The target is a YbjN domain-containing protein from Actinomycetota, and the sequence used here may cover just one domain of it. The site of interest spans a β-sheet, its adjoining loops and neighboring helices, where aromatic and aliphatic side chains lie among many charged ones.

Target sequence: MADDTAAAHVPDDPYADDPPTTPEELGRIEALVDAWAARELADNPVVAAVERGDESGVRRWFVRVHGEEKDVSTIWLTLRQRTLHYETYVMPAPEENHARFYEHLLRRNIALTGVAFAIGIEDAVFLHGAIPARTVDEVALDRILGVVYATVEQCFRPALRIGYASRFA

The starting design was a 67-residue minibinder with a short N-terminal strand and two helices: MKRSLFGKMDLPEVFAEALSRLVSKYEKKIKAAAGDKEKVSELIKELELKKALLAITYKVNERRESN

Modelled complex:
């Protein structure tokens, strides 16, 4: 559901000048993601569930993972015409220390590869990225899952301590 | 009836699962910290914060699915 609105407002496709991905190629990539998701559900202990989106004309997967710092996260994968987009909701807008909170996340972004923190709907924090559809394979999908999971696990508690500091007092 | 993990049916079940996991983890931590009143107090506060964030998270996810 990350296709929505403010949280999903992403820049124009940087690969717009490339030849469009054919329907046959999109179908192959979709089958590859389906197979990958099934294997992750079967074999990866942090993956608790996988489900396809039910919106007509939208190629989307939801991957639920369980973590130690953040108990449940849902990773959205959306296969578009030229890109595979991925994102996860990290936490609500902070209750306090807004400037420090968002500065902290921006400073973390420079050390990230393939993902970035962003402000989405209701000023909530998301982690998101995209790769060219033609580069999607099992290795790329494994890296996406790994970097999203690890980044959420590393950043969740420090960010909470800034944006929700009074609750920790 | 077919239910998606992130659709109409799964939100209460996912929340209940997450809440149960969270409570269980903190019960273990509190037991391990028995006798340390300050640590136990910190753990209780942390648990309440995480419960509140969990509830907010599922409300945001539900709105996104409805949109």
């Amino acid at each position: 559901m990350a296709d929505d609105t403010a949280a999903a407002h992403v820049p124009d496709d940087p690969y717009a000048d490339d030849p469009p991905t054919t329907p046959e190629e999109l179908g192959r990539i979709e089958a590859l993601v389906d197979a990958w998701a099934a294997r992750e559900l079967a074999d990866n202990p942090v993956v608790a569930a996988v489900e396809r989106g039910d919106e007509s004309g939208v190629r989307r997967w939801f991957v639920r993972v369980h973590g130690e710092e953040k108990d449940v996260s849902t990773i959205w994968l959306t296969l578009r015409q030229r890109t595979l987009h991925y994102e996860t909701y990290v936490m609500p807008a902070p209750e306090e220390n807004h400037a420090r909170f968002y500065e902290h996340l921006l400073r973390r972004n420079i050390a990230l590869t393939g993902v970035a923190f962003a402000i989405g709907i209701e000023d909530a924090v998301f982690l998101h990225g995209a790769i060219p559809a033609r580069t999607v394979d099992e290795v790329a999908l494994d890296r996406i899952l790994g970097v999203v999971y690890a980044t959420v696990e590393q950043c969740f508690r420090p960010a909470l301590r800034i944006g929700y500091a009074s609750r920790f007092a | 009836m077919k239910r998606s993990l992130f659709g109409k049916m799964d939100l209460p079940e996912v929340f209940a699962e997450a809440l149960s996991r969270l409570v269980s983890k903190y019960e273990k931590k509190i037991k391990a910290a028995a006798g340390d009143k300050e640590k136990v107090s910190e753990l209780i506060k942390e648990l309440e914060l995480k419960k509140a964030l969990l509830a907010i998270t599922y409300k945001v996810n539900e709105r996104r699915e409805s949109n």

All structures and outcomes here were computed, not measured, with each change judged by how a predicted interface responded. Every trial was made on the best design so far, called the template. The first template was the starting design, which could not be placed reliably on the target. Substituted residues always belong to the binder.

## Trial 1: Leu5 and Leu22

Leu5 to His in the strand was paired with Leu22 to Lys in the first helix. Neither leucine had assignable contacts. The modeling suggested that the pair loosened binding relative to the template, and the binder's placement stayed uncertain. Losing hydrophobic surface may have hurt, but neither substitution could be singled out.

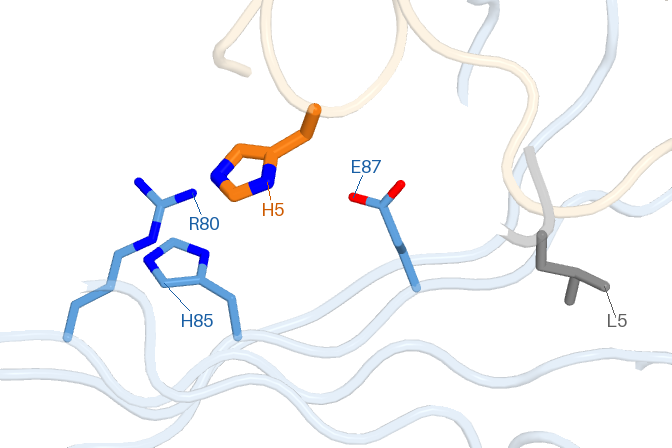
Leu5 to His, with the old side chain in gray, the new one in orange, and target residues Arg80, His85 and Glu87 in blue. Dashes in these pictures mark polar contacts in a single prediction; a bond that most other predictions lack is treated as absent in the text.

## Trial 2: Leu53

Leu53 to Pro changed a second-helix residue with no established partner. Basically, this pushed predicted binding downward. No dependable contacts emerged, but proline lacks the backbone NH that a helix uses for hydrogen bonding, so it may have distorted this one.

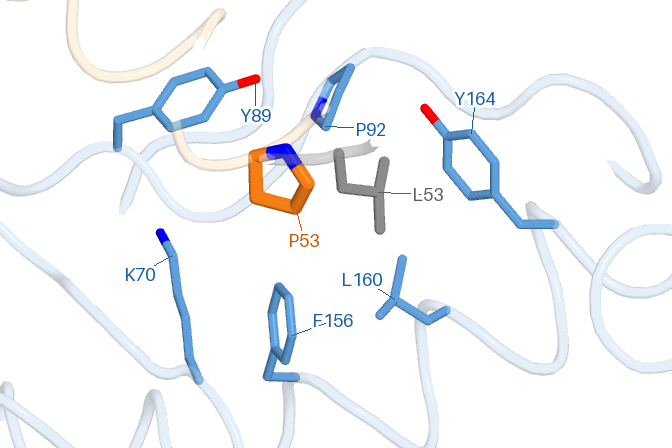
Leu53 to Pro, with target residues Tyr89, Pro92, Leu160 and Tyr164.

## Trial 3: Glu46 and Lys50

Glu46 to Trp and Lys50 to Val replaced two charges a turn apart on the second helix, neither with known target contacts. For this pair, predicted binding deteriorated relative to the template. The pose remained unresolved. Opposite charges at this spacing can stabilize a helix, and that support may have been lost.

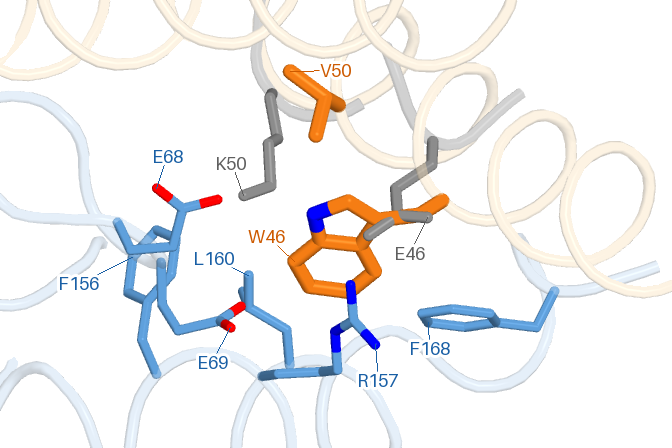
Glu46 to Trp and Lys50 to Val, with target residues Glu68, Glu69, Arg157 and Phe168.

## Trial 4: Leu22 and Lys45

Leu22 to Arg added a charge to the first helix, while Lys45 to Met removed one from the second. What the old residues touched was unknown. Set against the template, the variant was predicted to bind worse, and it offered no trustworthy contacts to explain why.

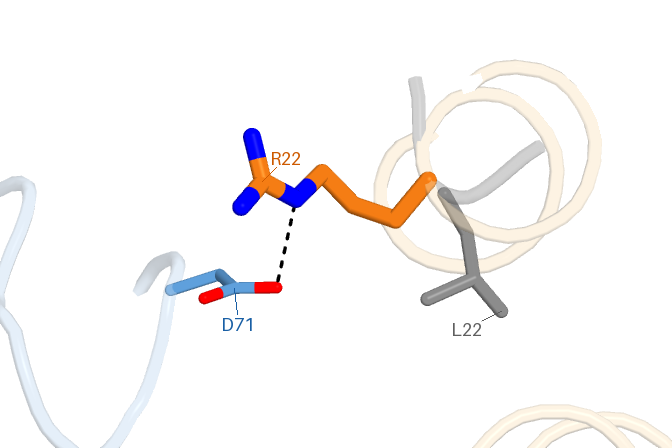
Leu22 to Arg, with target residue Asp71.

## Trial 5: Leu22

Leu22 to Asn, made alone, put a small polar group at this first-helix position, whose partners were still undefined. In predicted binding, the advantage went to the template. The variant had no settled pose either. Asparagine is less hydrophobic than leucine and a poorer helix former, and either property could have mattered.

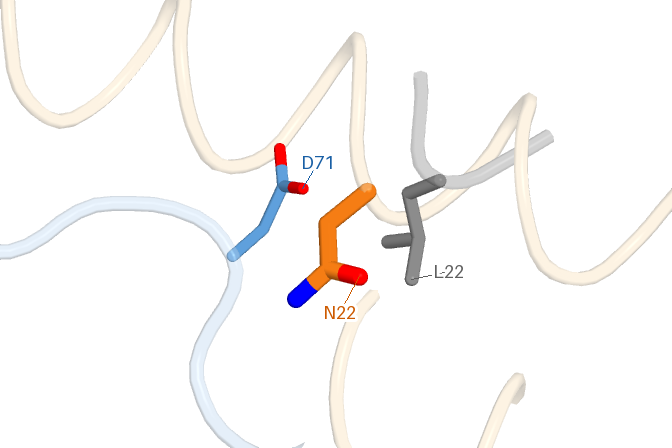
Leu22 to Asn, with target residue Asp71.

## Trial 6: Lys50

Lys50 to Trp placed a bulky aromatic ring on the second helix, where the lysine had no identifiable partner. The modeling suggested looser binding than the template's, again without a reliable placement. Since valine had also fared worse here, albeit in a pair, lysine's charge or flexibility may have been useful.

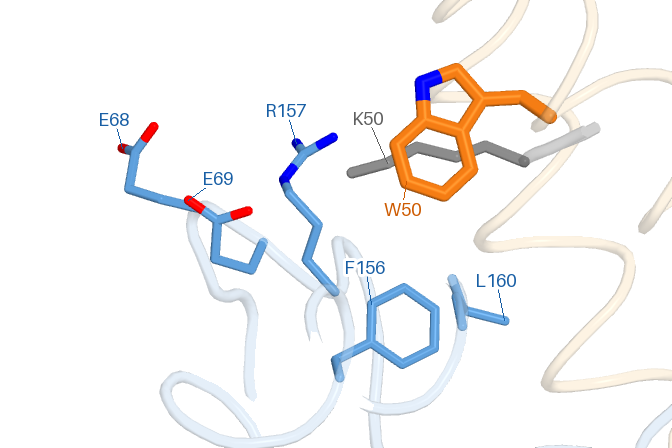
Lys50 to Trp, with target residues Glu68, Glu69, Phe156 and Arg157.

## Trial 7: Tyr26 and Arg63

Tyr26 to Glu in the first helix came with Arg63 to Lys in the second, both at positions without defined contacts. Together they pushed predicted binding downward. Trading a ring for an acid was the more drastic change, but the pose was too uncertain to reveal a cause.

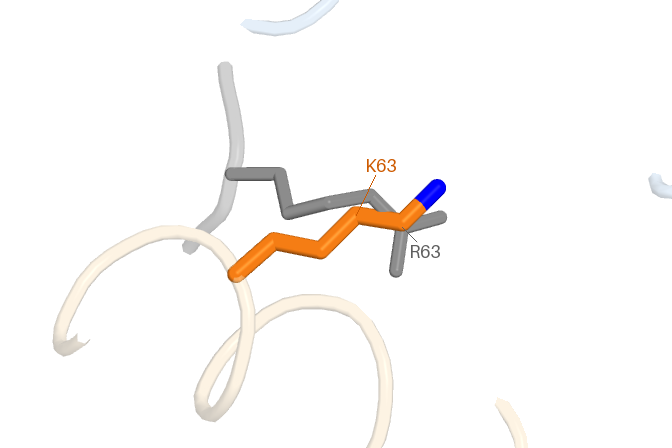
Arg63 to Lys, with no target residue close enough to be drawn.

## Trial 8: Ser4

Ser4 to Ile replaced a small polar strand residue that had no assignable partner. Relative to the template, predicted binding improved greatly, and the variant became the new template. The binder now adopted a well-defined pose, with Ile4 resting against target Tyr89. Isoleucine is hydrophobic and β-branched, so it may both have supplied a surface for the aromatic ring and favored an extended strand.

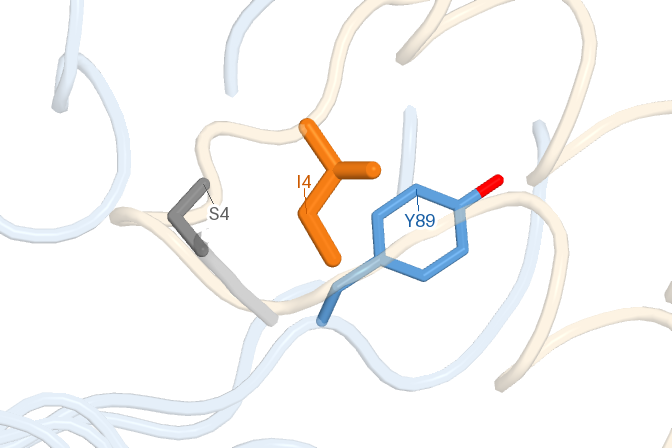
Ser4 to Ile, with target residue Tyr89.

## Trial 9: Leu49

Leu49 to Glu altered a second-helix residue nestled against target Leu160, Tyr164, Arg167 and Phe168. Compared with the template, computed binding came out worse.

Glu49 still touched Phe168 and formed salt bridges with target Arg157 and Arg161, but the binder shifted. Its first helix gained contacts with target His66, Gly67 and Val72, while its Met9 left target Ala49, Glu51 and Phe62. The new charge pairs apparently could not make up for leucine's fit against a largely hydrophobic patch.

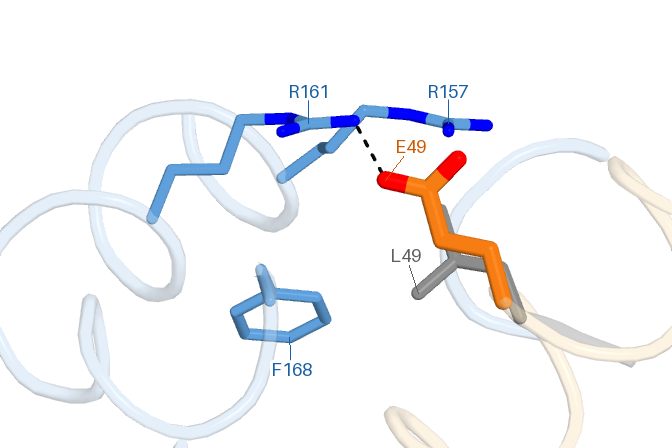
Leu49 to Glu, with target residues Arg157, Arg161 and Phe168.

## Trial 10: Leu22 and Leu53

Leu22 to Gly was combined with Leu53 to Lys. Leu22 had leaned on target Asp71, and Leu53 on target Pro92, Leu160 and Tyr164. The predicted advantage lay with the template by a wide margin, and the variant lost any definite pose. Glycine may have weakened the first helix, or lysine's charge may have been unwelcome on a nonpolar surface.

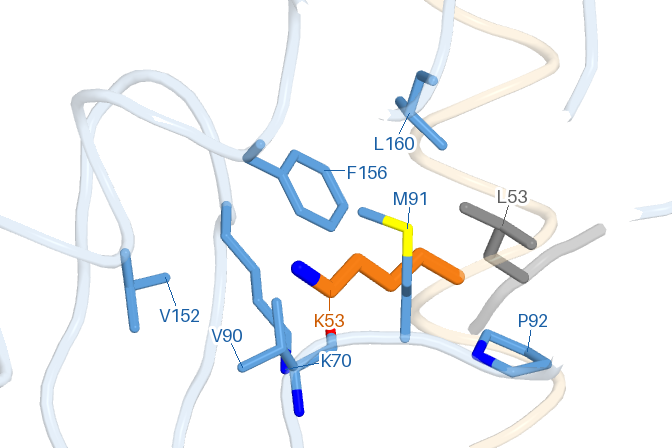
Leu53 to Lys, with target residues Lys70, Pro92, Phe156 and Leu160.

## Trial 11: Arg3 and Arg64

Arg3 to Lys changed a strand residue with no consistent target contact, and Arg64 to Leu changed one near the binder's C-terminus that only grazed target Ile121. The modeling suggested that the pair loosened binding sharply, and the binder could no longer be placed reliably. The sparse contacts of the two arginines did not explain so large a loss.

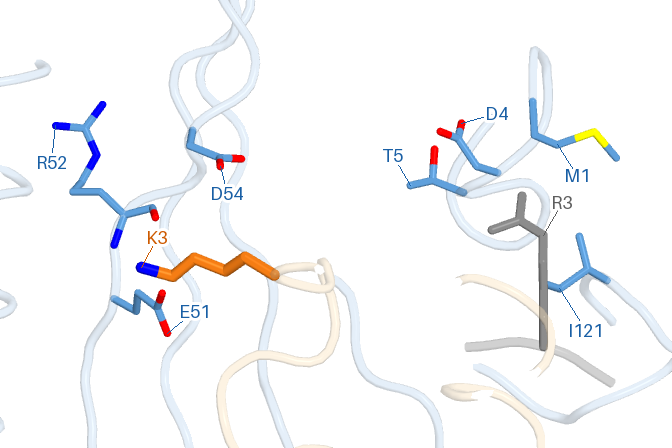
Arg3 to Lys, with target residues Glu51, Arg52 and Asp54.

## Trial 12: Lys45

Lys45 to Met, this time alone, replaced a second-helix residue that lay against target Phe168 and hydrogen-bonded to the backbone of target Ala169. In short, it moved predicted binding downward.

Met45 only brushed target Arg167, Phe168 and Ala169. The pose shifted, bringing binder Leu54 and Tyr58 onto target Val72 but putting binder Glu46 near the like-charged target Glu69. Methionine's side chain cannot donate a hydrogen bond, so an anchor to the end of the target chain was probably lost.

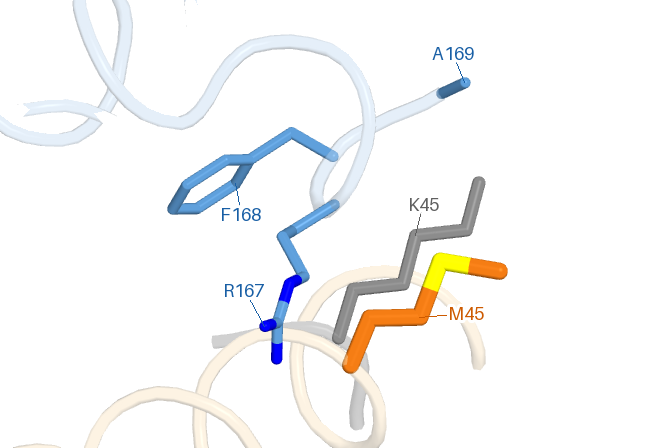
Lys45 to Met, with target residues Arg167, Phe168 and Ala169.

## Trial 13: Arg3 and Leu49

Arg3 to Tyr accompanied Leu49 to Lys. Arg3 had no regular partner, whereas Leu49 sat on target Leu160, Tyr164, Arg167 and Phe168. Relative to the template, predicted binding deteriorated severely, leaving no dependable pose. Both a negative and a positive charge had now fared poorly at position 49, hinting at a need for a nonpolar side chain, although Tyr3 may have contributed here.

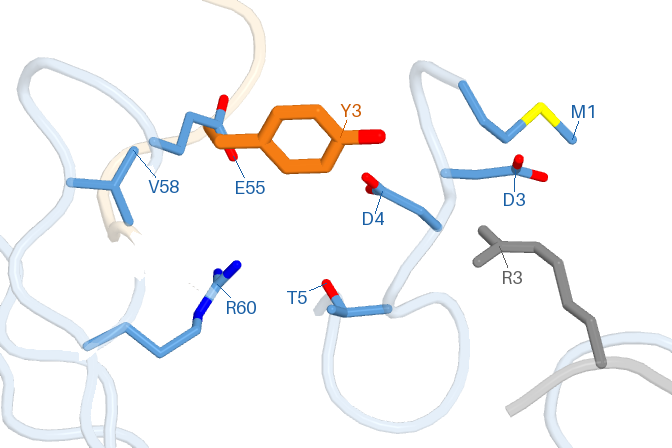
Arg3 to Tyr, with target residues Glu55, Val58 and Arg60.

## Trial 14: Phe6 and Lys25

Phe6 to Arg was made with Lys25 to Met. Phe6, in the loop after the strand, lightly touched target Thr74 and Trp76. Lys25, in the first helix, formed a salt bridge with target Asp71 and hydrogen bonds to the backbone of target Gly67 and Glu68.

Against the template, predicted binding was far worse, and the placement became uncertain. Methionine could not have maintained lysine's polar grip on that target loop, a plausible cause, though the effect of losing the phenyl ring could not be separated from it.

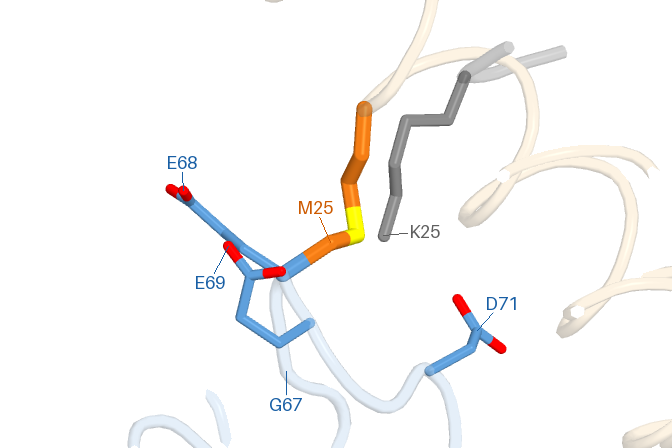
Lys25 to Met, with target residues Gly67, Glu68, Glu69 and Asp71.

## Trial 15: Met9

Met9 to Ser shortened a loop residue that contacted target Ala49, Glu51, Phe62 and Arg64. Predicted binding was essentially a tie, and the template was kept. Ser9 hydrogen-bonded to target Glu51, and binder Phe6 picked up target Val72. These gains may have offset the lost packing, or that packing may have counted for little.

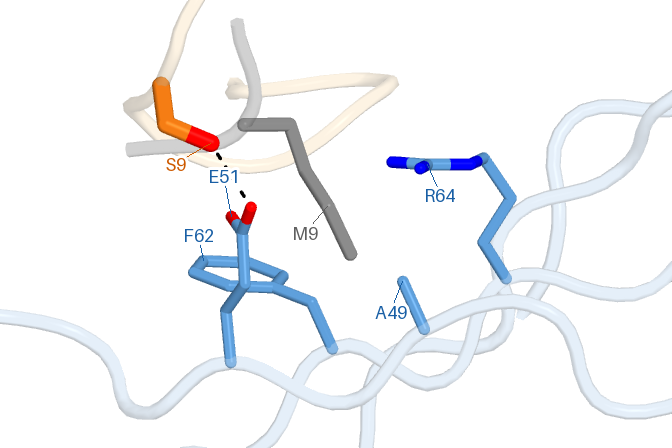
Met9 to Ser, with target residues Ala49, Glu51, Phe62 and Arg64.

## Trial 16: Arg3 and Thr57

Arg3 to Ser in the strand was paired with Thr57 to Asp in the second helix. Arg3 lacked a stable partner, and Thr57 rested on target Tyr89. The modeled complex suggested much tighter binding, and this variant became the template.

Ser3 lay against target Glu51 and hydrogen-bonded to it, while Asp57 kept the Tyr89 contact and added a salt bridge to target Lys70. The pose shifted: binder Ile4 now made a backbone-to-backbone hydrogen bond with target Arg52 and touched target Asp54, and binder Leu5 met Glu51 as binder Lys8 and Met9 left it. A small residue at position 3 may have let the strand pair with the target's sheet while the new charge secured the helix, but neither substitution was tested alone.

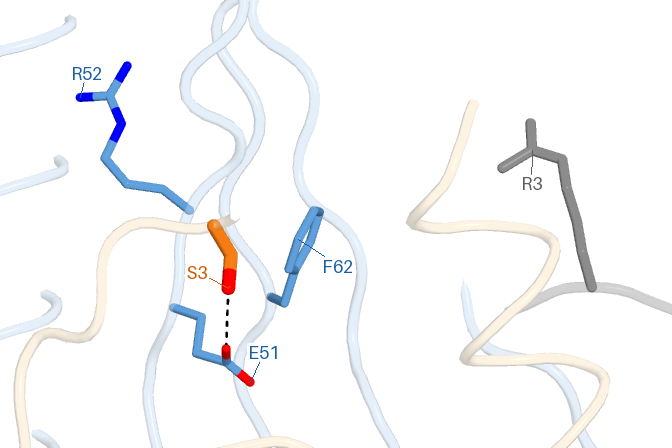
Arg3 to Ser, with target residues Glu51, Arg52 and Phe62.

## Trial 17: Asp10 and Arg64

Asp10 to Met came with Arg64 to Phe. Asp10, in the loop, skimmed target Glu51. Binder Arg64 by now lay on target Trp76, formed a salt bridge with target Glu87 and hydrogen-bonded through its backbone to target Arg60. Basically, the pair drove predicted binding steeply downward.

Met10 found target Val72 and Phe64 found target Ile121, but the binder moved, and its strand lost the hydrogen bonds to target Glu51 and Arg52. The new hydrophobic contacts may have favored a pose incompatible with strand pairing.

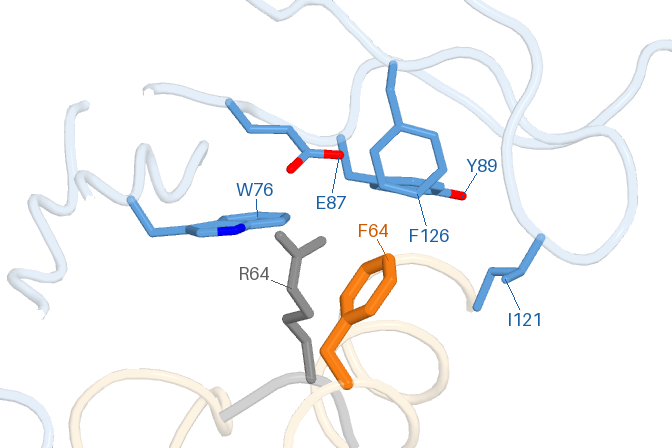
Arg64 to Phe, with target residues Trp76, Glu87 and Ile121.

## Trial 18: Val60

Val60 to Met lengthened a second-helix side chain that touched target Tyr89. Predicted binding persisted about unchanged, so the template stayed. Met60 kept Tyr89 and also reached target Ile121 and Phe126. There seemed to be room for it, but the cost of ordering a flexible side chain may have canceled the extra packing.

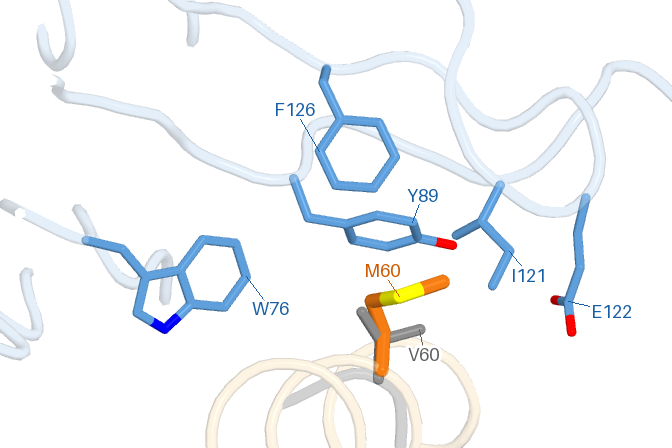
Val60 to Met, with target residues Tyr89, Ile121 and Phe126.

## Trial 19: Lys2

Lys2 to Arg changed the residue just before the strand, which shared a backbone-to-backbone hydrogen bond with target Asp54. The variant was predicted to be roughly equivalent to the template and was not carried forward. Arg2 made the same bond, and the side chain probably mattered little to a main-chain contact.

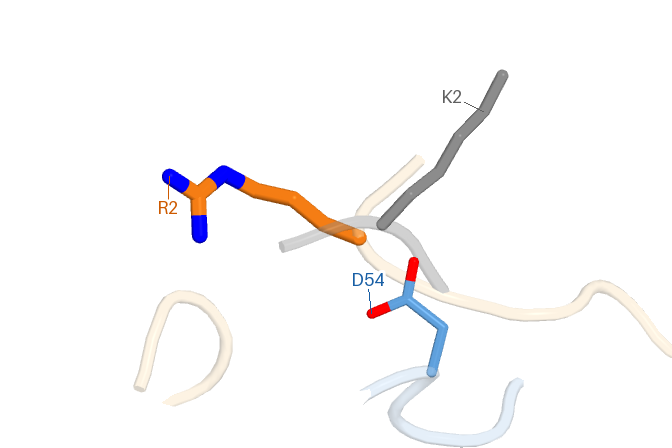
Lys2 to Arg, with target residue Asp54.

## What this target wants from a binder

The best design came from trial 16. It carried Arg3 to Ser, Ser4 to Ile and Thr57 to Asp, and was predicted to bind far better than the start, with a confidently modeled interface.

Final sequence: MKSILFGKMDLPEVFAEALSRLVSKYEKKIKAAAGDKEKVSELIKELELKKALLAIDYKVNERRESN

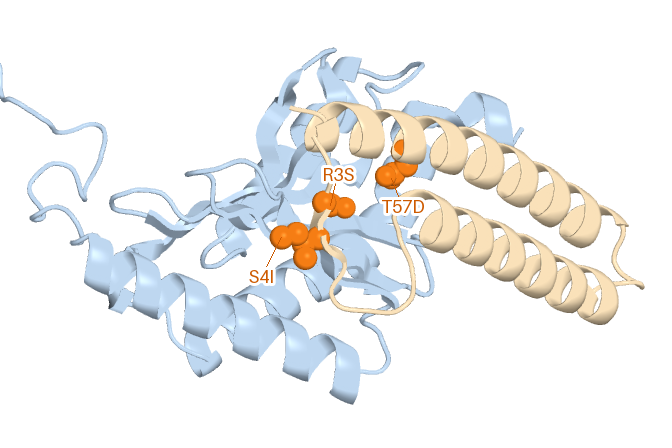
The final complex, with the target in pale blue, the binder in pale orange and the side chains that differ from the start as orange spheres.

The predictions favored an N-terminal segment that paired with the target's sheet, joining the backbones of binder positions 2, 4 and 6 to target Asp54, Arg52 and Val50. Strand-forming Ile4 was the only substitution shown to help on its own. Beside it, the best design had a small polar Ser3 at target Glu51, and Phe6 against the target helix bearing Ala37 and Ala38.

On the helices, the predictions favored hydrophobic side chains at binder positions 49 and 53, covering the patch around target Tyr164, and leucine at 22. Charged anchors surrounded these: binder Lys25 at target Asp71, Lys45 at the backbone of target Ala169, Lys50 at target Glu69, Asp57 at target Lys70, and Arg64 at target Glu87 and Trp76. The evidence for several of them came only from paired substitutions.

Binder positions 2, 9 and 60 tolerated the one alternative tried at each. What the predictions discouraged was putting charge on the hydrophobic patch, placing proline or glycine within a helix, and trading charged anchors for nonpolar side chains, even when the trade created new contacts.